# Mutating a nanobody against Pseudomonas CheW

An arginine sat at the very end of the target chain, a long, positively charged side chain at the edge of a largely nonpolar site. The target was the chemotaxis protein CheW from Pseudomonas, possibly just one domain of it, and the binder was a 122-residue nanobody.

Target sequence: MQILVFQLAEAAAALPTTAIRQVLPLLRLTRFPAAPAGVAGLMNLHGAAIPVVDVTAMSGGPAARARQDTRILLVDFTLPEGDSRPLGLVVEGVAGVRRVTAR

Starting nanobody: QVQLQESGGGLVQAGGSLRLSCAVSGSTSGISSLDWYRQAPGKQRELVASLVLGFLTFYADSVKGRFTITRDNAKNTVYLQMNSLKPEDTAVYYCHAVVLESIETEEFVEYWGQGTQVTVSS

This is the structural model for those sequences.
Amino acid sequence: MQILVFQLAEAAAALPTTAIRQVLPLLRLTRFPAAPAGVAGLMNLHGAAIPVVDVTAMSGGPAARARQDTRILLVDFTLPEGDSRPLGLVVEGVAGVRRVTAR
Amino acid sequence: QVQLQESGGGLVQAGGSLRLSCAVSGSTSGISSLDWYRQAPGKQRELVASLVLGFLTFYADSVKGRFTITRDNAKNTVYLQMNSLKPEDTAVYYCHAVVLESIETEEFVEYWGQGTQVTVSS
Repeated sequence: MQILVFQLAEAAAALPTTAIRQVLPLLRLTRFPAAPAGVAGLMNLHGAAIPVVDVTAMSGGPAARARQDTRILLVDFTLPEGDSRPLGLVVEGVAGVRRVTAR
Repeated sequence: QVQLQESGGGLVQAGGSLRLSCAVSGSTSGISSLDWYRQAPGKQRELVASLVLGFLTFYADSVKGRFTITRDNAKNTVYLQMNSLKPEDTAVYYCHAVVLESIETEEFVEYWGQGTQVTVSS
């Protein structure tokens, strides 16, 4: 299987490429006052407002920095009631796609 | 090293429910994702549900709204709750993990359970 590797605070983390619809550059986000912790804002993707969360902040780390290798991963997130919505994930240190080693 | 052991498979009538369990043991600190795959006779193995980084959930379109992946960290167990089962859900279900095995080399390794059979009768 293939994974996308990125940095989560001080360790590498991975997400299967089949969960990712698109890898986007760090777009400008619209923040709103009193946004919950971990919410980075909204992005405009082809006229649709898509929520964006900061994966490092959601995991208890500091907010992601705008670096050359910071990206937004567009995924389908499944809500508790079973509906899927597009969601952006800000991740740092995107290193690219790898194949996992089979054990 | 990570070991995965599935349980909870069986025979169920269409429209019924089952809960699969996957006991996770060994060196679990590097787990990046815990997943359920399935393989029906004559078909390729397909992803059913994924729990990434402990909070991000993903589902195959064919199971959205019917299946739910959850984790009990105290028991080191991941579950697949399967509701409104259909004959098309008949398959061997596999627990799967992606693990960061070495921080220094950033080596990711996948592990598979042995599988548990789910059979949905019409």

All structures and binding effects here were computed, not measured, and may be mistaken. Numbering runs sequentially along each chain, with no antibody scheme.

In the starting model, the binder's CDR2 lay across target L15, P16, A19 and V75. In CDR3, binder F108 nestled among target I3, V5 and A12 to A14, while binder F108 and E110 both made backbone hydrogen bonds with target T101. Each mutant was built on and compared with the working design, the best so far, and its mutations were kept only if it did better.

## 1. S50G and Y111S

The binder received S50G and Y111S, and predicted binding stayed about the same. Glycine gave up a faint contact with target P16, and serine only grazed target R103, where the tyrosine had rested. Either these contacts mattered little, or new packing by binder S32 and L56 compensated. The starting design stayed in place.

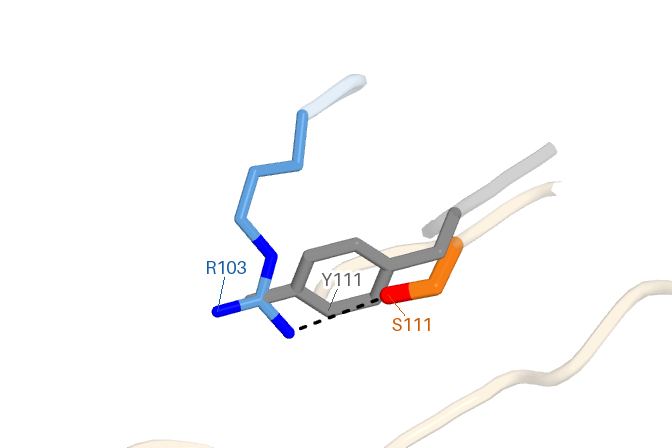
Y111S beside target R103, with the old side chain in gray, the new one in orange and the target in blue. Only one of the repeated predictions is pictured each time, with dashes for its possible hydrogen bonds; the discussion ignores those that don't recur across predictions.

## 2. T57Q and F58Y

Modelled engagement of the target waned with T57Q and F58Y. Binder F58 had lain against target A19, V75 and D76, but tyrosine kept only A19. Binder position 57 made only glancing contacts before and after. The lost packing may explain the decline, though either mutation could have caused it.

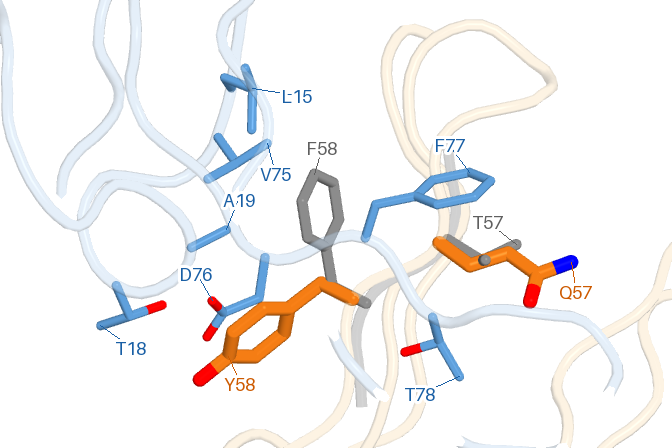
T57Q and F58Y near target A19 and V75 to T78.

## 3. F55L and L100F

For F55L with L100F, predicted binding deteriorated sharply. Binder F55 had contacted target M58, and binder L100 target A12, but the mutant could not be placed reliably on CheW. That left no trustworthy new contacts to explain the loss.

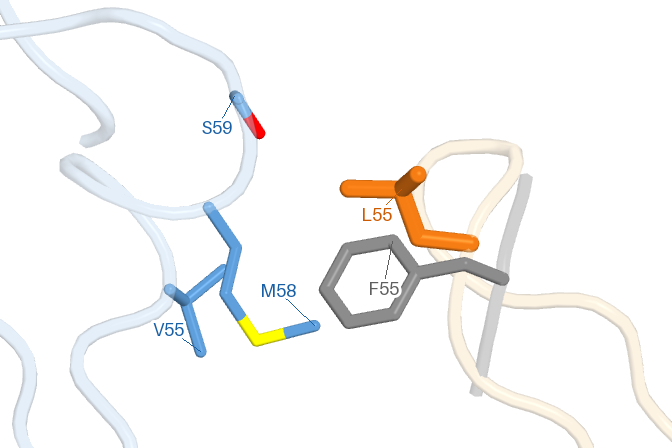
F55L with target V55, M58 and S59.

## 4. I103R and Y111H

Under I103R and Y111H, computed affinity went up. Binder I103 had no lasting contact, whereas the arginine hydrogen-bonded to the backbone of target E10. Binder H111 still leaned on the target's own R103 and added a hydrogen bond to it. Nearby, binder E107 gained a hydrogen bond to target T101, while binder E110 lost its backbone bond to target R103.

The new polar contacts plausibly outweighed that loss, and both mutations entered the working design.

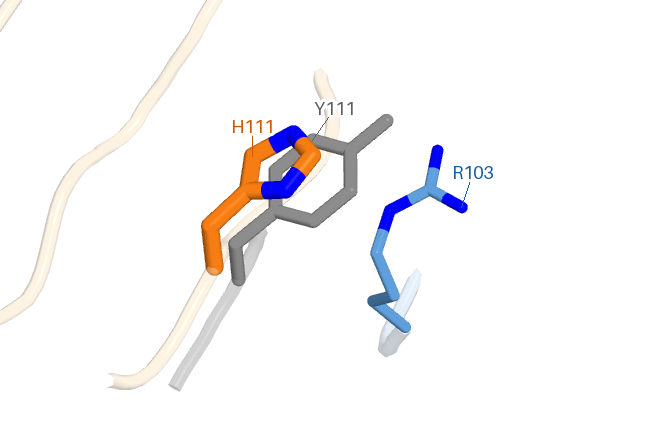
Y111H beside target R103.

## 5. Y59D and E110Y

Y59D and E110Y greatly weakened predicted binding. Binder Y59 had rested on target T78, and binder E110 had touched target V100 while pairing with the backbone of T101. No dependable bound arrangement emerged, so it was unclear whether the new charge or the new ring was more disruptive.

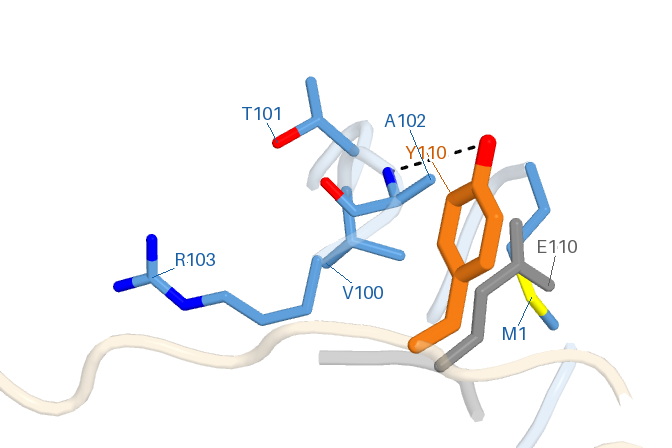
E110Y with target M1 and V100 to R103.

## 6. L56V and Y59F

Introducing L56V and Y59F brought an improvement in predicted binding. Binder L56 had reached target L89, while the shorter, branched valine settled against target L15 and V75. Binder F59 only skimmed target T78, where tyrosine had packed.

Binder S33, Y37 and L47 picked up target P16, M1 and T18 respectively, although binder F58 left target V75 and D76, and binder K64 lost its hydrogen bond to target S84. A smaller side chain may have let the nanobody seat more broadly. Both mutations were carried forward.

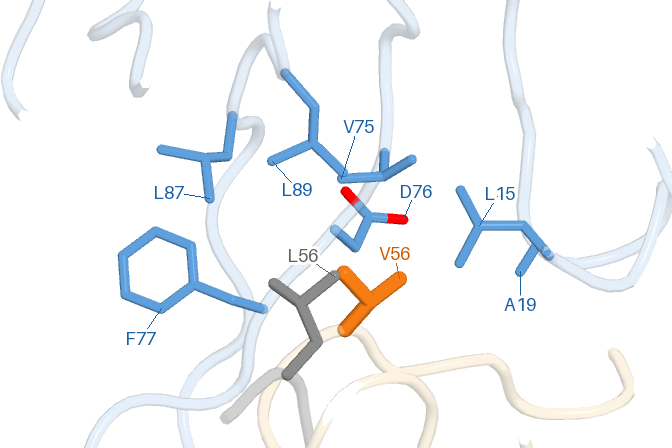
L56V among target L15, V75 and L89.

## 7. V109T and H111Y

Modelled engagement fell steeply with V109T and H111Y. Binder V109 had contacted target T101 and R103, but the more polar threonine retained only R103. The restored tyrosine lay against target R103, as histidine had. These modest differences did not readily explain so large a drop.

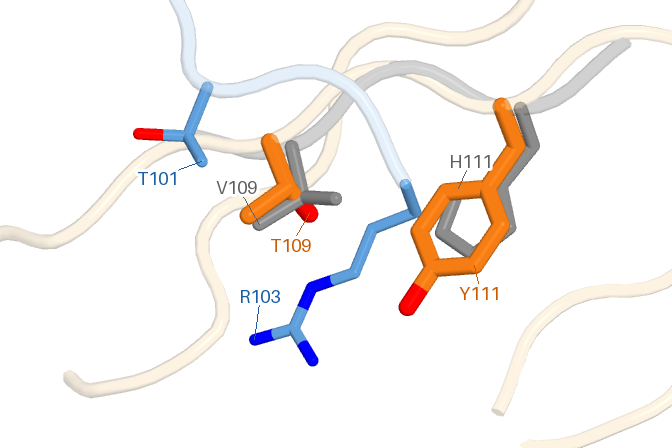
V109T and H111Y beside target T101 and R103.

## 8. F58I and T105R

Relative to the working design, F58I with T105R was predicted to bind far worse. Binder F58 had covered target T18 and A19, while isoleucine sat on A19 and V75. Binder R105 lost the threonine's slight contact with target R98, and the binder's packing on target P16 slipped too. Losing the flat ring or bringing like charges together could each have hurt.

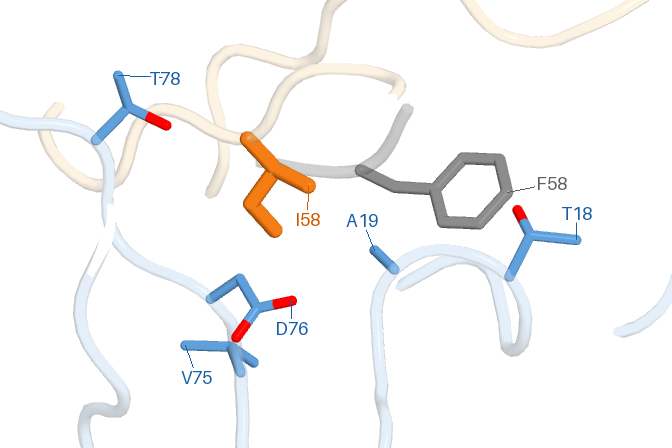
F58I near target T18, A19 and V75.

## 9. S32V and S33N

Under S32V and S33N, expected affinity went far down. Valine made fuller contact with target A14 than serine had, but asparagine loosened the hold on target P16. Farther away, binder E106 lost its hydrogen bond to target Q7 and its contact with A12. This stretch of CDR1 may have had little room for larger side chains.

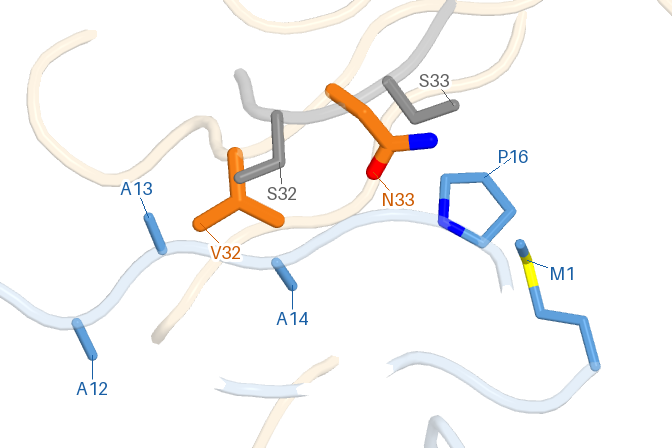
S32V and S33N with target M1, A14 and P16.

## 10. F58L and V98D

F58L and V98D severely weakened modelled binding, and the nanobody shifted on the target. Leucine kept target A19 but traded T18 for V75 and D76, while binder position 98 moved from target V100 to I3. A carboxylate among nonpolar side chains is usually costly, which may have added to the effect of losing the ring.

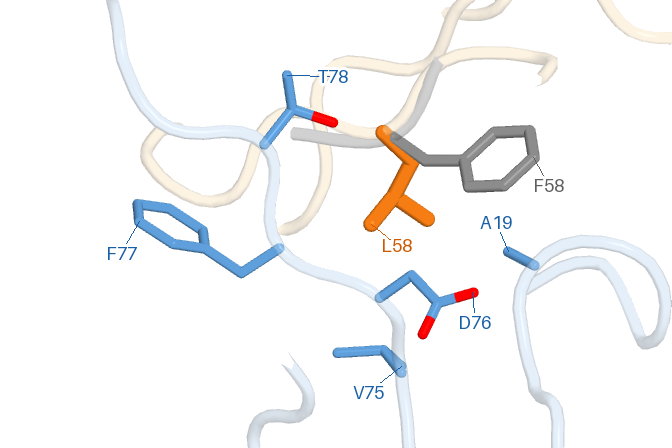
F58L near target A19, V75 and D76, with the old binder laid onto the new pose.

## 11. T57I and E101K

With T57I and E101K, the outcome was a large predicted decline, and the binder's placement became uncertain. In the working design, binder T57 paired with the backbone of target D76 and hydrogen-bonded to T78, and binder E101 formed a salt bridge with target R103. Isoleucine has no hydroxyl and lysine reverses the charge, so both side-chain interactions were probably forfeited.

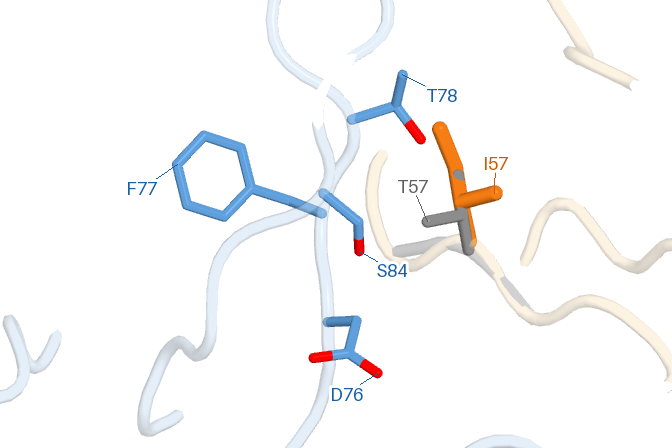
T57I near target D76 and T78, with the mutant laid onto the earlier design's pose.

## 12. V56L and R103Y

Computed engagement waned markedly with V56L and R103Y in the binder. Leucine returned to target L89, leaving L15 and V75, and the contacts that binder S33, Y37 and L47 had gained in mutant 6 disappeared. Tyrosine lay against target A11, which arginine had only brushed. The reversal supported a preference for valine at 56 without isolating it.

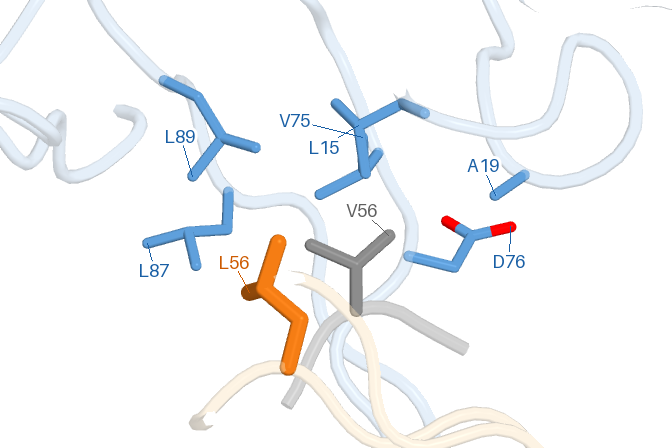
V56L among target L15, V75 and L89.

## 13. S32Y and F108Y

For S32Y with F108Y, predicted binding deteriorated drastically, and no reliable complex was found. Binder F108 had filled the nonpolar patch formed by target I3, V5 and A12 to A14, with binder S32 just reaching A14. A hydroxyl in that patch could be unfavorable, as could a bulky ring next to it.

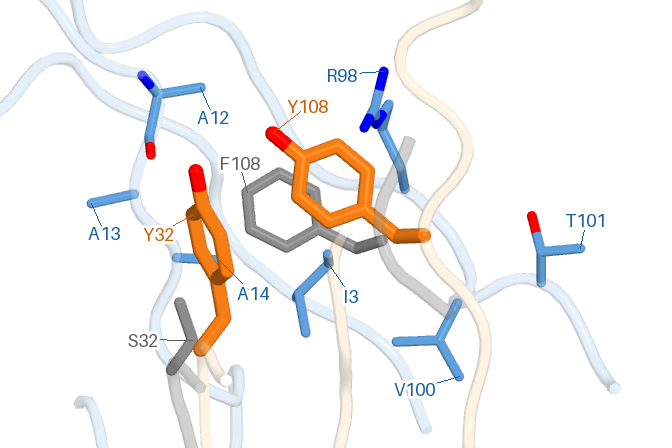
F108Y and S32Y near target I3 and A12 to A14, with the mutant laid onto the earlier design's pose.

## 14. R103S and E110N

Under the binder mutations R103S and E110N, computed affinity dropped a long way. Serine lost the arginine's light touch on target A11. Asparagine kept target V100 but lost A102, and its hydrogen bond to T101 was no longer backbone to backbone. Binder V98 and V109 also shed contacts, suggesting a looser grip on the target's tail.

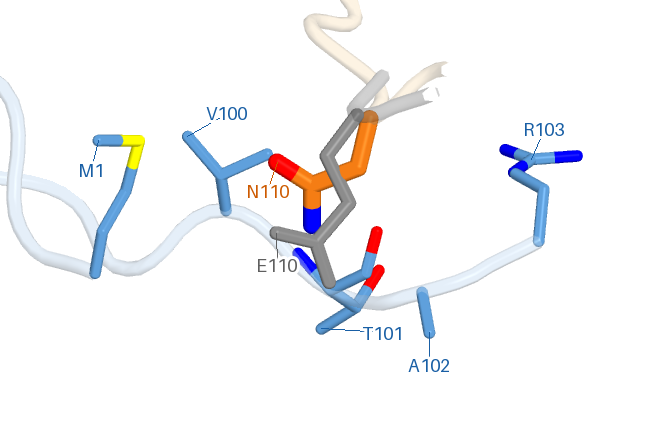
E110N with target V100, T101 and A102.

## 15. V109L and E110P

V109L and E110P made predicted binding much weaker. Leucine held on to target R103 but not T101. Proline lay along target V100 to A102, yet the backbone hydrogen bonds from binder positions 108 and 110 to target T101 both vanished. Proline has no backbone NH to donate, a likely handicap where two chains pair up.

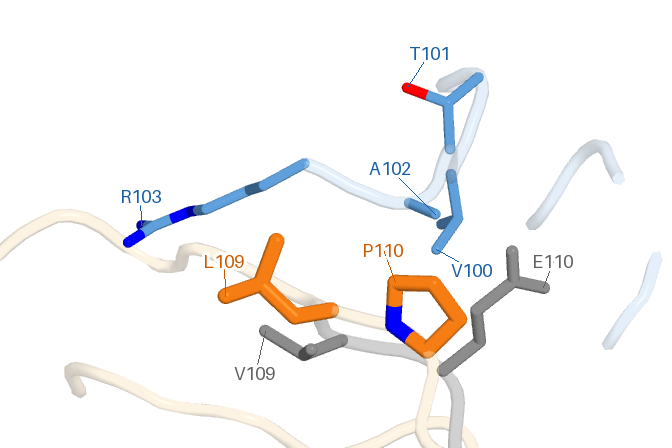
V109L and E110P along target V100 to R103.

## 16. R103Y and E106D

The binder took on R103Y and E106D, and the modelled result was a steep decline. Tyrosine again made closer contact with target A11. Aspartate preserved the glutamate's contacts with target A12 and R98 but lost the hydrogen bond to Q7, presumably because it is a carbon shorter. Since R103Y also featured in mutant 12, the blame could not rest on E106D alone.

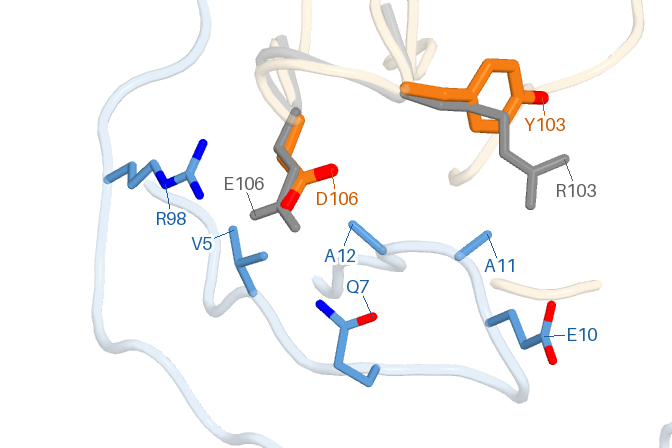
E106D and R103Y near target Q7, A11, A12 and R98.

## 17. F58L and R103M

Predicted engagement faded sharply with F58L and R103M in the binder. Leucine kept target A19 but lost T18, while methionine fitted more closely against target A11 than arginine had. Binder S33 and L47 came away from target P16 and T18, as in mutant 8, hinting that a ring at 58 helped seat this face.

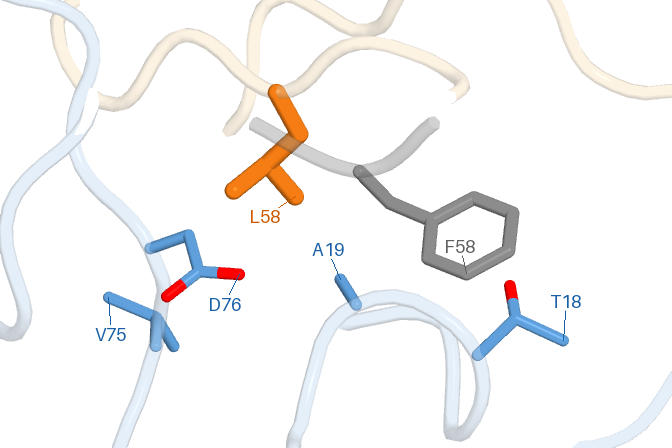
F58L with target T18, A19, V75 and D76.

## 18. F58Y and H111D

Relative to the working design, F58Y with H111D improved predicted binding. Tyrosine covered target T18 and A19 just as phenylalanine had. Aspartate kept the histidine's contact with target R103 and added a salt bridge. Binder Q1 also reached that arginine, while binder V109 lost its packing on target T101 and R103.

The charge pairing seemed the likelier source of the gain, though it was not tested alone. F58Y had fared worse in mutant 2, with a different partner mutation and background. This time both mutations were kept.

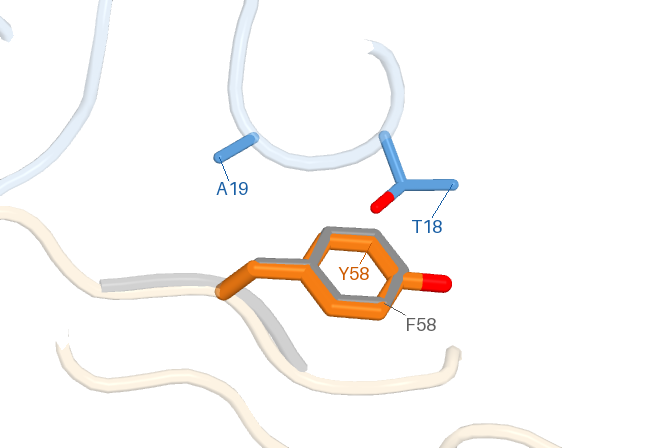
F58Y beside target T18 and A19.

## The resulting design

Mutant 18 was the best overall, with far better predicted binding than the start and a confidently modelled interface. It carried L56V, F58Y, Y59F, I103R and Y111D.

Final sequence: QVQLQESGGGLVQAGGSLRLSCAVSGSTSGISSLDWYRQAPGKQRELVASLVLGFVTYFADSVKGRFTITRDNAKNTVYLQMNSLKPEDTAVYYCHAVVLESRETEEFVEDWGQGTQVTVSS

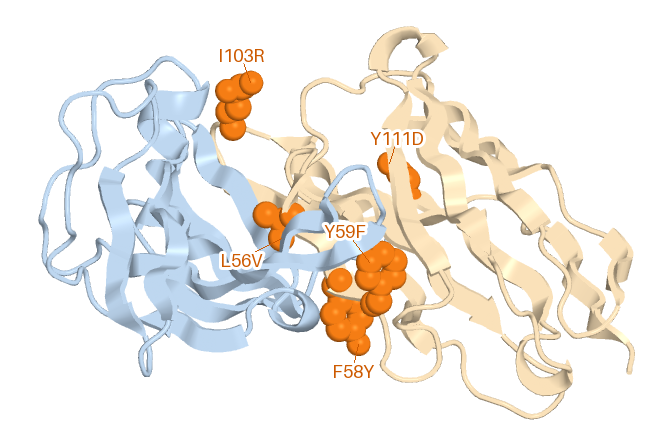
The whole final complex, with the target in pale blue, the binder in pale orange and side chains that differ from the start as orange spheres.

## What CheW wants from a binder

Mutations always came in pairs, so preferences at single positions remain inferences.

In CDR3, the predictions favored acidic side chains at binder positions 101 and 111, both forming salt bridges with target R103. They also favored binder F108 in the nonpolar patch around target I3 and V5, intact backbone pairing from binder 108 and 110 to target T101, and a glutamate at binder 106 long enough to reach target Q7. Every mutant that replaced the binder's R103 did much worse, although its faint contact did not explain why.

In CDR2, the predictions favored a compact valine at 56 against target L15 and V75, a threonine at 57 to hydrogen-bond with target T78, and an aromatic ring at 58 over target T18 and A19. Binder V52 and F55 supplied further nonpolar contact. In CDR1, small serines at 32 and 33 suited the approach to target A14 and P16.

The changes to avoid in the binder, by these predictions, were extra bulk at 32 and 33, an aliphatic residue at 58, a charge at 98, a positive charge at 101, and anything at 110, such as proline, that disturbed pairing with the target's tail.